The target is a TipAS antibiotic-recognition domain-containing protein from Eubacteriales, and its sequence here may cover just one domain: MYEKLVEDLSRDCSSKEIQSIVEEIDNEMKRSNDFYKIDNGERYFDYMSELYLQDSNYIKVTDKNYGNGASKFIGEAFKIYFDNNNC

The starting design is a 65-residue minibinder: NPSPSFEFVLEKVGLYIMLENRRRKKKGKPPVTKEEVKKKFSKILDKLSPKDREKIINQLKELVQ

Backbone model:
């Protein structure tokens, strides 16, 4: 899922294709949180977008894992998703 | 035997480090160490494949800098 998300960083983070991939990640994350009995609270996606956009160490690691600019792309896509689906 | 994904564990670790260091900075405390993170996440790290576990442990050095 993350490989699909970052396969073309020139794509629009707000596009239906990108947001559908983020929705798949959100659903898998919710299932994993339930299975491992982890409660992230209501601000989980806020903190996740902050992690990918602003935490310099996490950005460096993520870009090593997925390519330069991948962390910013993921963070922006998550932020748009959260803004559209936050309640 | 569902394993957690690499990204699930890396995100939980990264989130913990970011938020805990923010709290420690407000209290004038030193940042979290790699050994503290390994200890806190030892159980879920043990559920990863050996390859994914080794990769996360190696990346802890960069995450806690």
């Amino acid at each position: 899922m993350y490989e699909k998300l970052v396969e073309d960083l020139s794509r629009d983070c707000s596009s239906k294709e990108i947001q559908s991939i983020v929705e798949e990640i959100d659903n898998e994350m919710k299932r994993s949180n339930d299975f491992y009995k982890i409660d992230n609270g209501e601000r989980y996606f806020d903190y996740m977008s902050e992690l990918y956009l602003q935490d310099s160490n996490y950005i460096k690691v993520t870009d090593k894992n997925y390519g330069n600019g991948a962390s910013k792309f993921i963070g922006e896509a998550f932020k748009i998703y959260f803004d559209n689906n936050n309640c | 035997n569902p394993s957690p994904s690499f990204e699930f564990v890396l995100e939980k670790v990264g989130l913990y480090i970011m938020l805990e260091n923010r709290r420690r900075k407000k209290k004038g405390k030193p940042p979290v160490t790699k050994e503290e993170v390994k200890k806190k996440f030892s159980k879920i790290l043990d559920k990863l494949s050996p390859k994914d576990r080794e990769k996360i442990i190696n990346q802890l050095k960069e995450l806690v800098q």

The site is largely helical and rich in tyrosine. The binder's first helix lies across target Y2, M29, Y44, Y47, M48, Y52 and Y58. Its second helix touches target Y36, and its third meets the target from N57 to N65. All structures and effects on binding described here are computed predictions, not laboratory measurements. Each step changes binder residues in the best design so far and is judged against that design.

What happens when F6V, K12R, K47S and L63R are made together?

The combination is predicted to be strongly deleterious. Originally, K12 hydrogen-bonds to target N33 and N40, K47 rests on target Y36, and L63 sits against target Y58 and V61, while F6 only grazes the target. The variant cannot be placed reliably, so its contacts offer no explanation. The starting design stays.

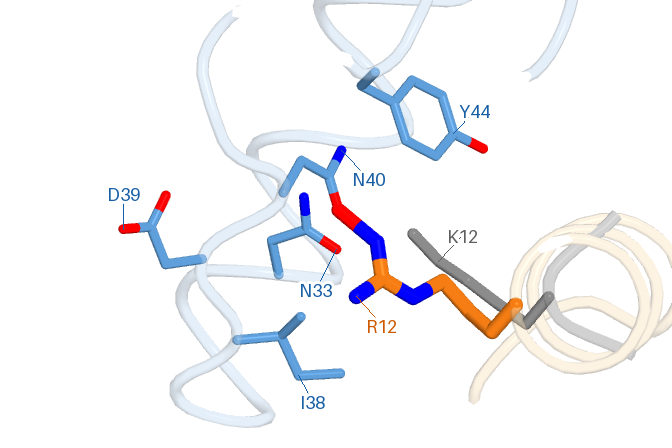
Binder K12R near target N33, I38 and N40, with the old side chain gray, the new one orange and target residues blue. Here and below, any dashes link polar atoms that lie close in one sampled model; some don't hold up in repeat predictions, and the text doesn't count them.

How does the design fare with F8Y, E11D, R22K and L63Y?

This set is predicted to be very harmful and is dropped. Binder Y8 gains a hydrogen bond to target N33 but leaves target Y36 and I38, and binder Y63 no longer reaches target V61. D11 adds hydrogen bonds to target Y58, and K22 preserves the salt bridge to target E50. Lost packing may outweigh the new bonds, but no single change can be blamed.

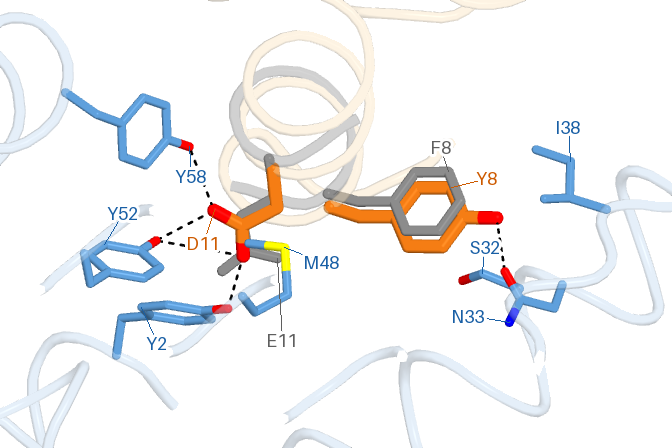
Binder E11D and F8Y with target Y2, N33, I38, Y52 and Y58.

What follows from P2Y, L10N, K47L and Q65R?

A deleterious effect is predicted, so the starting design remains. Binder positions 2, 47 and 65 keep much the same contacts. In the first helix, N10 replaces leucine's packing against target Y58 with a hydrogen bond. Uncovering that ring is a plausible cost, though this step does not isolate it.

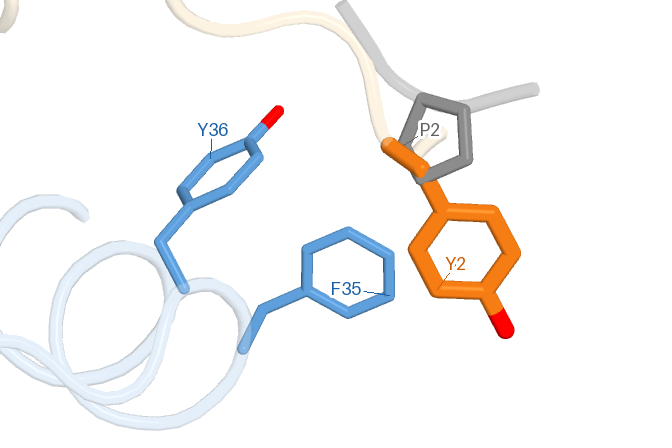
Binder P2Y beside target F35 and Y36.

What does E11D do alone?

It is predicted to be beneficial and is carried forward. The shorter acid keeps its hydrogen bonds to target Y2 and Y52 and its packing against target M48 and Y52. It adds side-chain and backbone hydrogen bonds with target Y58, and neighboring L10 gains a backbone bond there too. Aspartate may let the first helix settle closer to this tyrosine. A useful change can thus hide within a losing combination.

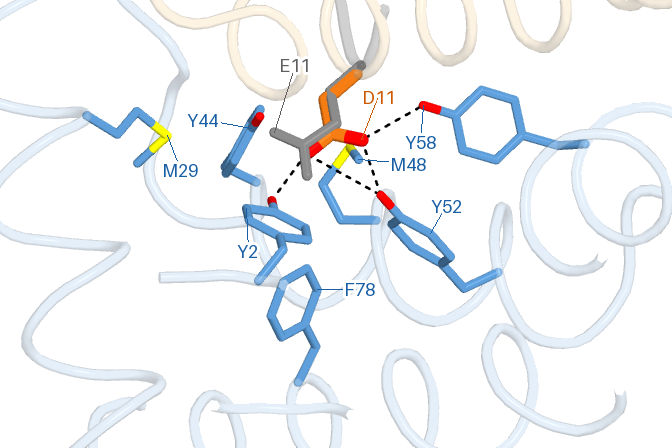
Binder E11D among target Y2, M48, Y52 and Y58.

With D11 in place, what comes of P2A, S3Q, F8L and K55E?

Together they are predicted to be very harmful, and none is kept. F8 spans target M29, S32, N33, Y36 and I38, whereas L8 reaches only target E28 and M29. The binder's loop loses its hold on target F35 and Y36 at position 2, and E55 lacks the lysine's hydrogen bond to target N65. Any of these losses could contribute.

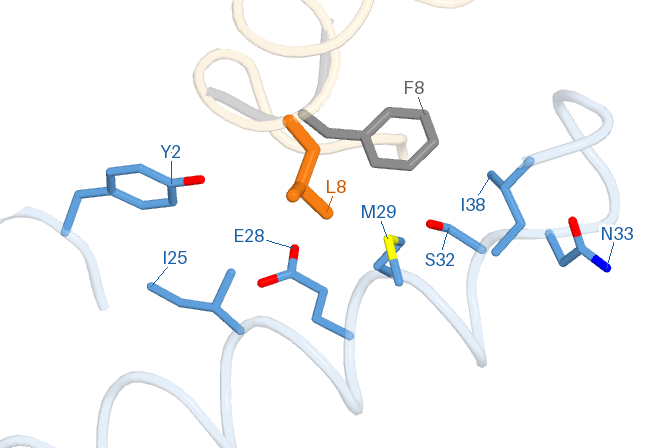
Binder F8L with target E28, M29, S32, N33 and I38.

What about P4K, L10Q, L15A and L63N?

These are predicted to be strongly deleterious and are discarded. The binder shifts on the target. N63 bonds to target D55 instead of covering target Y58 and V61, A15 loses target Y47, and K4 only brushes target Y36. Q10 adds a hydrogen bond to target Y52, apparently too little to offset the loss of nonpolar surface.

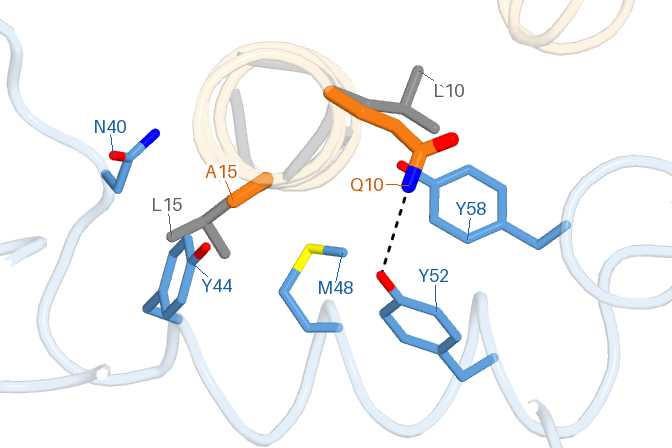
Binder L15A and L10Q near target Y44, M48, Y52 and Y58, with the old binder laid onto the new pose.

How do L19G, Q59M, E62A and L63Q affect the design?

The prediction is a very harmful effect, and the set is rejected. No dependable arrangement of the complex emerges. Beforehand, L19 lies on target Y47, Q59 hydrogen-bonds to target N65, E62 pairs with target K64, and L63 covers target Y58 and V61. Altering so much of the third helix's binding face may be responsible, and glycine could also loosen the first helix.

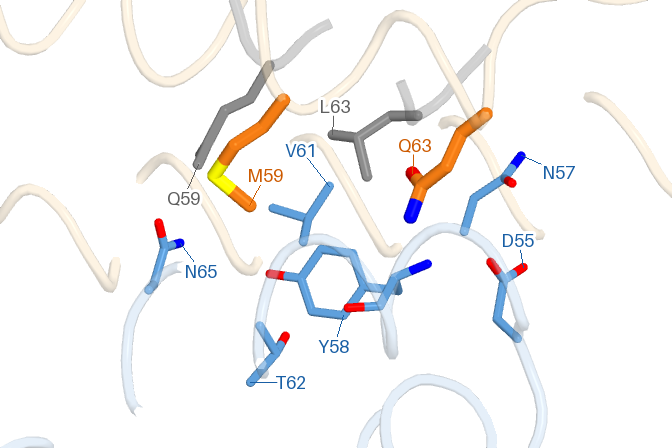
Binder L63Q and Q59M near target N57, Y58, V61 and N65, with the variant laid onto the earlier pose.

What is the effect of L15K?

It is predicted to be neutral, so leucine stays. Lysine keeps this first-helix position against target Y44, Y47 and M48 and adds a hydrogen bond to the backbone of target N40. Its long hydrocarbon stem probably stands in for leucine while its charged tip finds a polar partner.

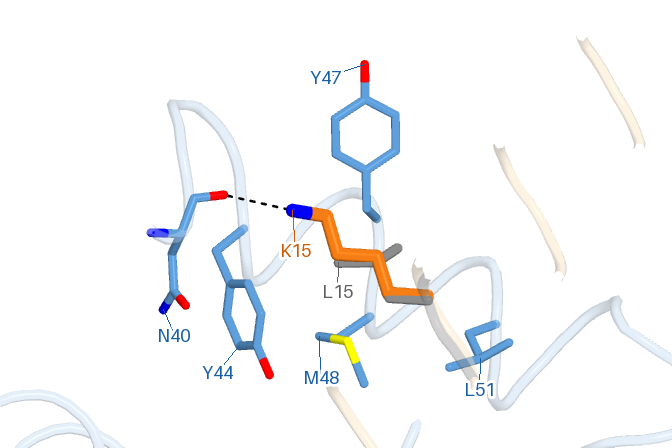
Binder L15K with target N40, Y44, Y47 and M48.

How does D11W compare with the best design so far?

Tryptophan is predicted to be harmful, and D11 is retained. The large ring lies against target M29, Y44, F45 and M48, but gives up the side-chain hydrogen bonds to target Y2, Y52 and Y58. These tyrosine hydroxyls seem better served by a compact acceptor than by extra nonpolar bulk.

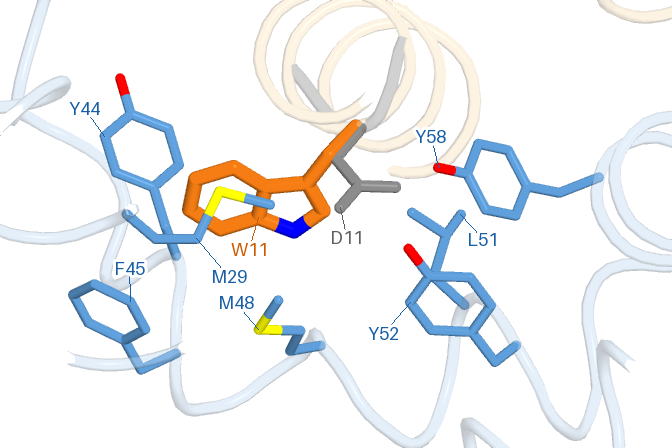
Binder D11W among target M29, Y44, F45, M48, Y52 and Y58.

What results from P4K, L10H, M18R and K55R?

The group is predicted to be strongly deleterious and is set aside. R18 adds salt bridges to target E50 and D55, and H10 adds a hydrogen bond to target Y58. However, position 4 moves from target Y36 to target M1, and the binder loses hydrogen bonds to target Y36, N65 and Y66. New charge pairs do not guarantee a better interface overall.

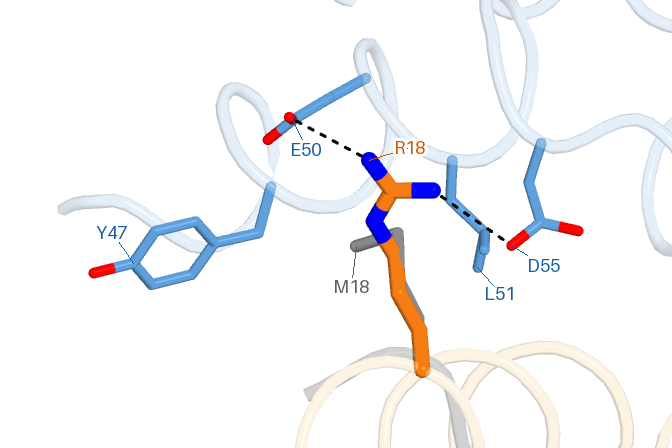
Binder M18R beside target E50, L51 and D55.

Does K12Q make a difference?

This change is predicted to be harmless but brings no gain, so K12 stays. Glutamine keeps the contact with target I38 and the hydrogen bond to target N40, losing the one to target N33. Neither that bond nor the positive charge appears essential.

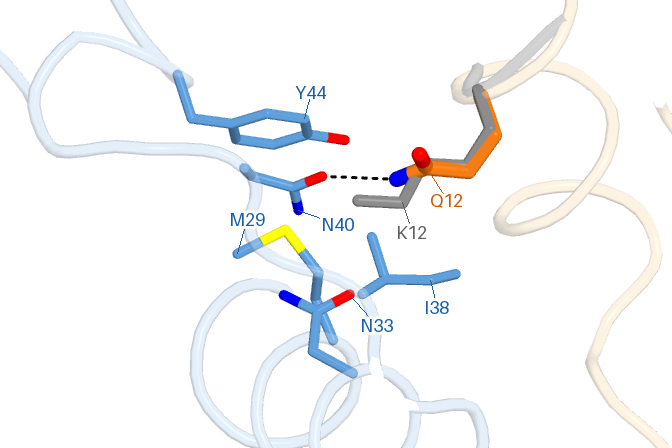
Binder K12Q with target N33, I38 and N40.

What happens with L10K?

Lysine here is predicted to be very harmful and is not adopted. It still lies against target Y58 and adds hydrogen bonds to target Y58 and T62, while binder E7 loses packing with target Y66 and binder K55 its bond to target N65. The contacts hardly explain so large an effect. One possibility is that shielding a polar group from water costs more than its bonds repay, which would also fit the sets containing N10, Q10 and H10.

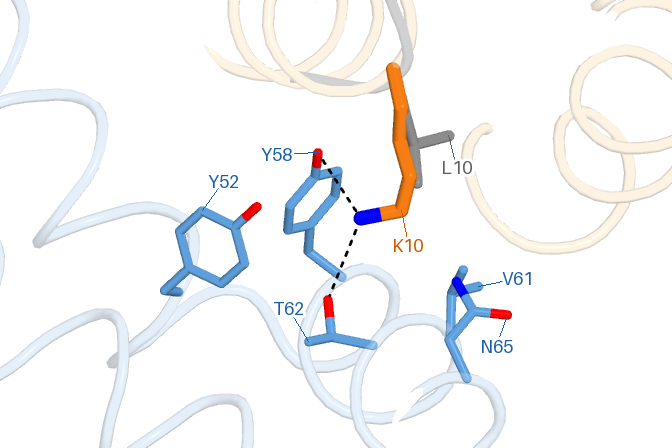
Binder L10K near target Y58, V61, T62 and N65.

And G14L?

A strongly deleterious effect is predicted, and glycine remains. G14, in the first helix, makes only glancing contact with target L51 and Y58, and with leucine there the binder has no reliable placement. The helix probably passes too close to the target to leave room for a large side chain.

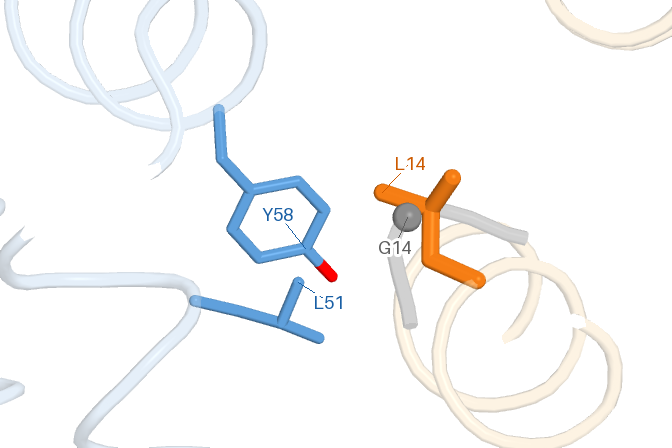
Binder G14L facing target L51 and Y58.

How does the design respond to F8I?

Isoleucine is predicted to be harmful, so F8 stays. Like leucine earlier, it touches only target E28 and M29, giving up target S32, N33, Y36 and I38. Hydrogen bonds from binder P2 and E7 also disappear. Being nonpolar seems insufficient here without the reach of a flat ring.

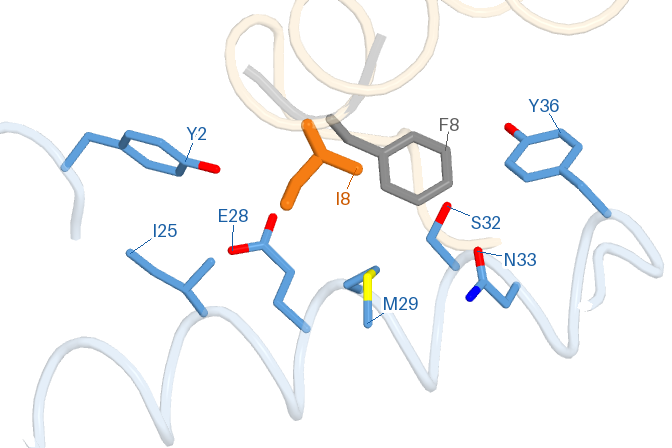
Binder F8I with target E28, M29, S32, N33 and Y36.

What does L63N do by itself?

It is predicted to be strongly deleterious and is rejected. Leucine, near the end of the third helix, covers target Y58 and V61 and has a backbone hydrogen bond with target N57. Asparagine loses all of this and merely skims target D55, suggesting that this end of the binder needs a nonpolar anchor.

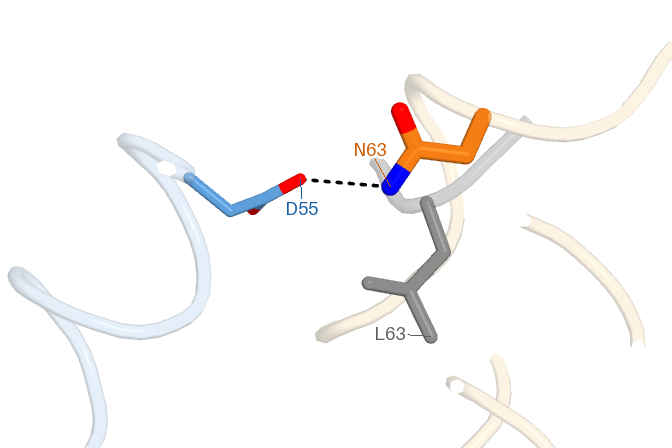
Binder L63N near target D55, with the old binder laid onto the new pose.

What about L63K at the same position?

This too is predicted to be very harmful, and leucine is kept. Lysine forms a salt bridge with target D55 but leaves target Y58 and V61, and binder D11 loses its hydrogen bonds to target Y58. L63 may therefore help hold the first helix's polar contacts in place as well.

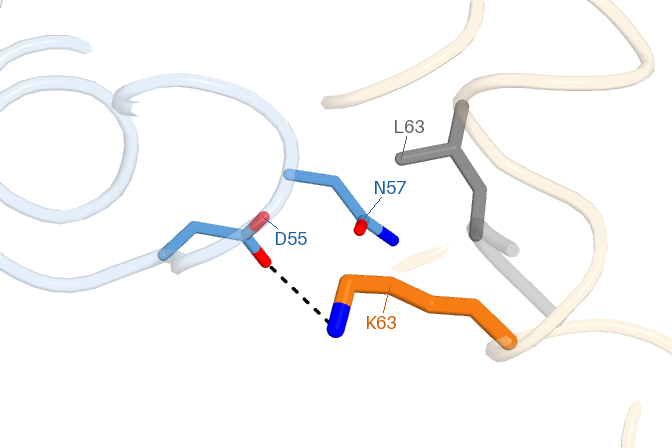
Binder L63K near target D55 and N57, with the old binder laid onto the new pose.

What comes of combining N1Q, F6Y, E7D and K12Q?

The combination is predicted to be helpful and becomes the best design so far. The hydroxyl of Y6 turns a faint contact with target N65 into a hydrogen bond. D7 still touches target Y2 and bonds to target Y66, but no longer puts a negative charge close to target E3. Q1 only grazes target R31 and S32, and Q12 behaves as it does alone, where it is neutral. The new bond and the eased repulsion are plausible causes, though neither is tested separately.

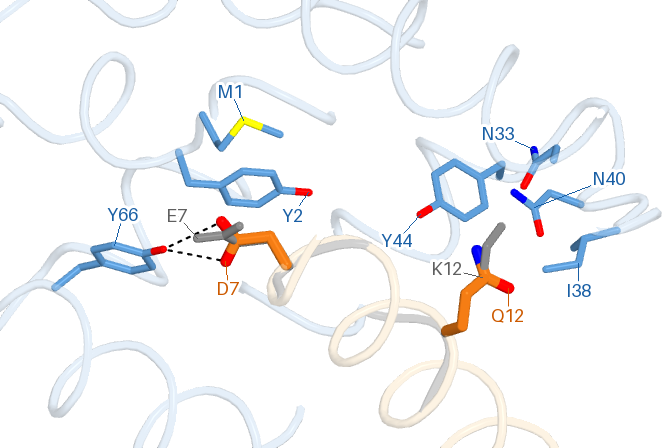
Binder K12Q and E7D with target Y2, N33, I38, N40 and Y66.

How do Q1L, D11K, Q59N and L63R fare on that design?

They are predicted to be strongly deleterious and are not kept. The variant finds no trustworthy fit, so only the earlier contacts can guide an explanation. D11K reverses the charge among target Y2, Y52 and Y58, L63R puts a charge where leucine covers target Y58 and V61, and Q59N shortens a side chain that reaches target N65. Their shares of the damage are unknown.

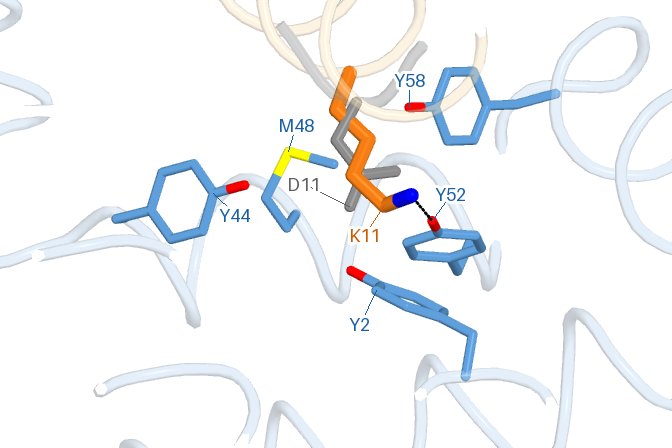
Binder D11K among target Y2, M48, Y52 and Y58.

The best design overall carries N1Q, F6Y, E7D, E11D and K12Q, which together are predicted to be highly beneficial relative to the start: QPSPSYDFVLDQVGLYIMLENRRRKKKGKPPVTKEEVKKKFSKILDKLSPKDREKIINQLKELVQ

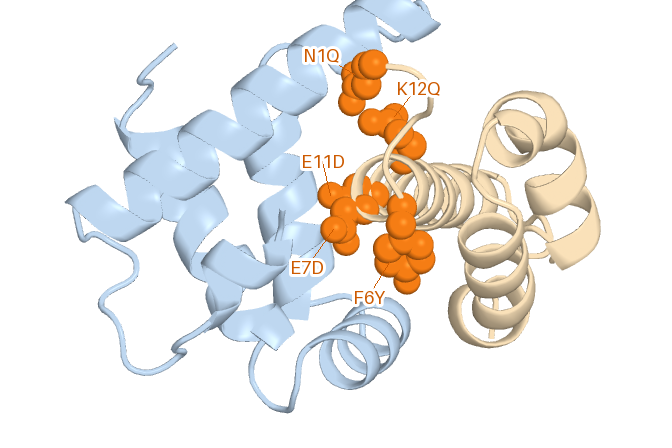
The whole final complex, with the target pale blue, the binder pale orange and side chains that differ from the start as orange spheres.

The predictions favor a binder organized around target Y58. A short acid at binder position 11 bonds to target Y2, Y52 and Y58, leucines at 10 and 63 cover target Y58, and glycine at 14 appears to allow a close approach. Phenylalanine at 8 provides another anchor on target M29, S32 and I38. Position 15 accepts leucine or lysine against target Y44, Y47 and M48, and position 12 accepts lysine or glutamine as a partner for target N40. Tyrosine at 6 and aspartate at 7 are favored as part of a group. The best design also keeps salt bridges from R22 to target E50 and from E62 to target K64, though their separate worth is untested.

The predictions argue against bulk at 11 or 14, smaller aliphatic side chains at 8, lysine and perhaps other polar residues at 10, and polar or charged residues at 63. On this target, a new hydrogen bond or salt bridge is not expected to make up for a lost nonpolar anchor.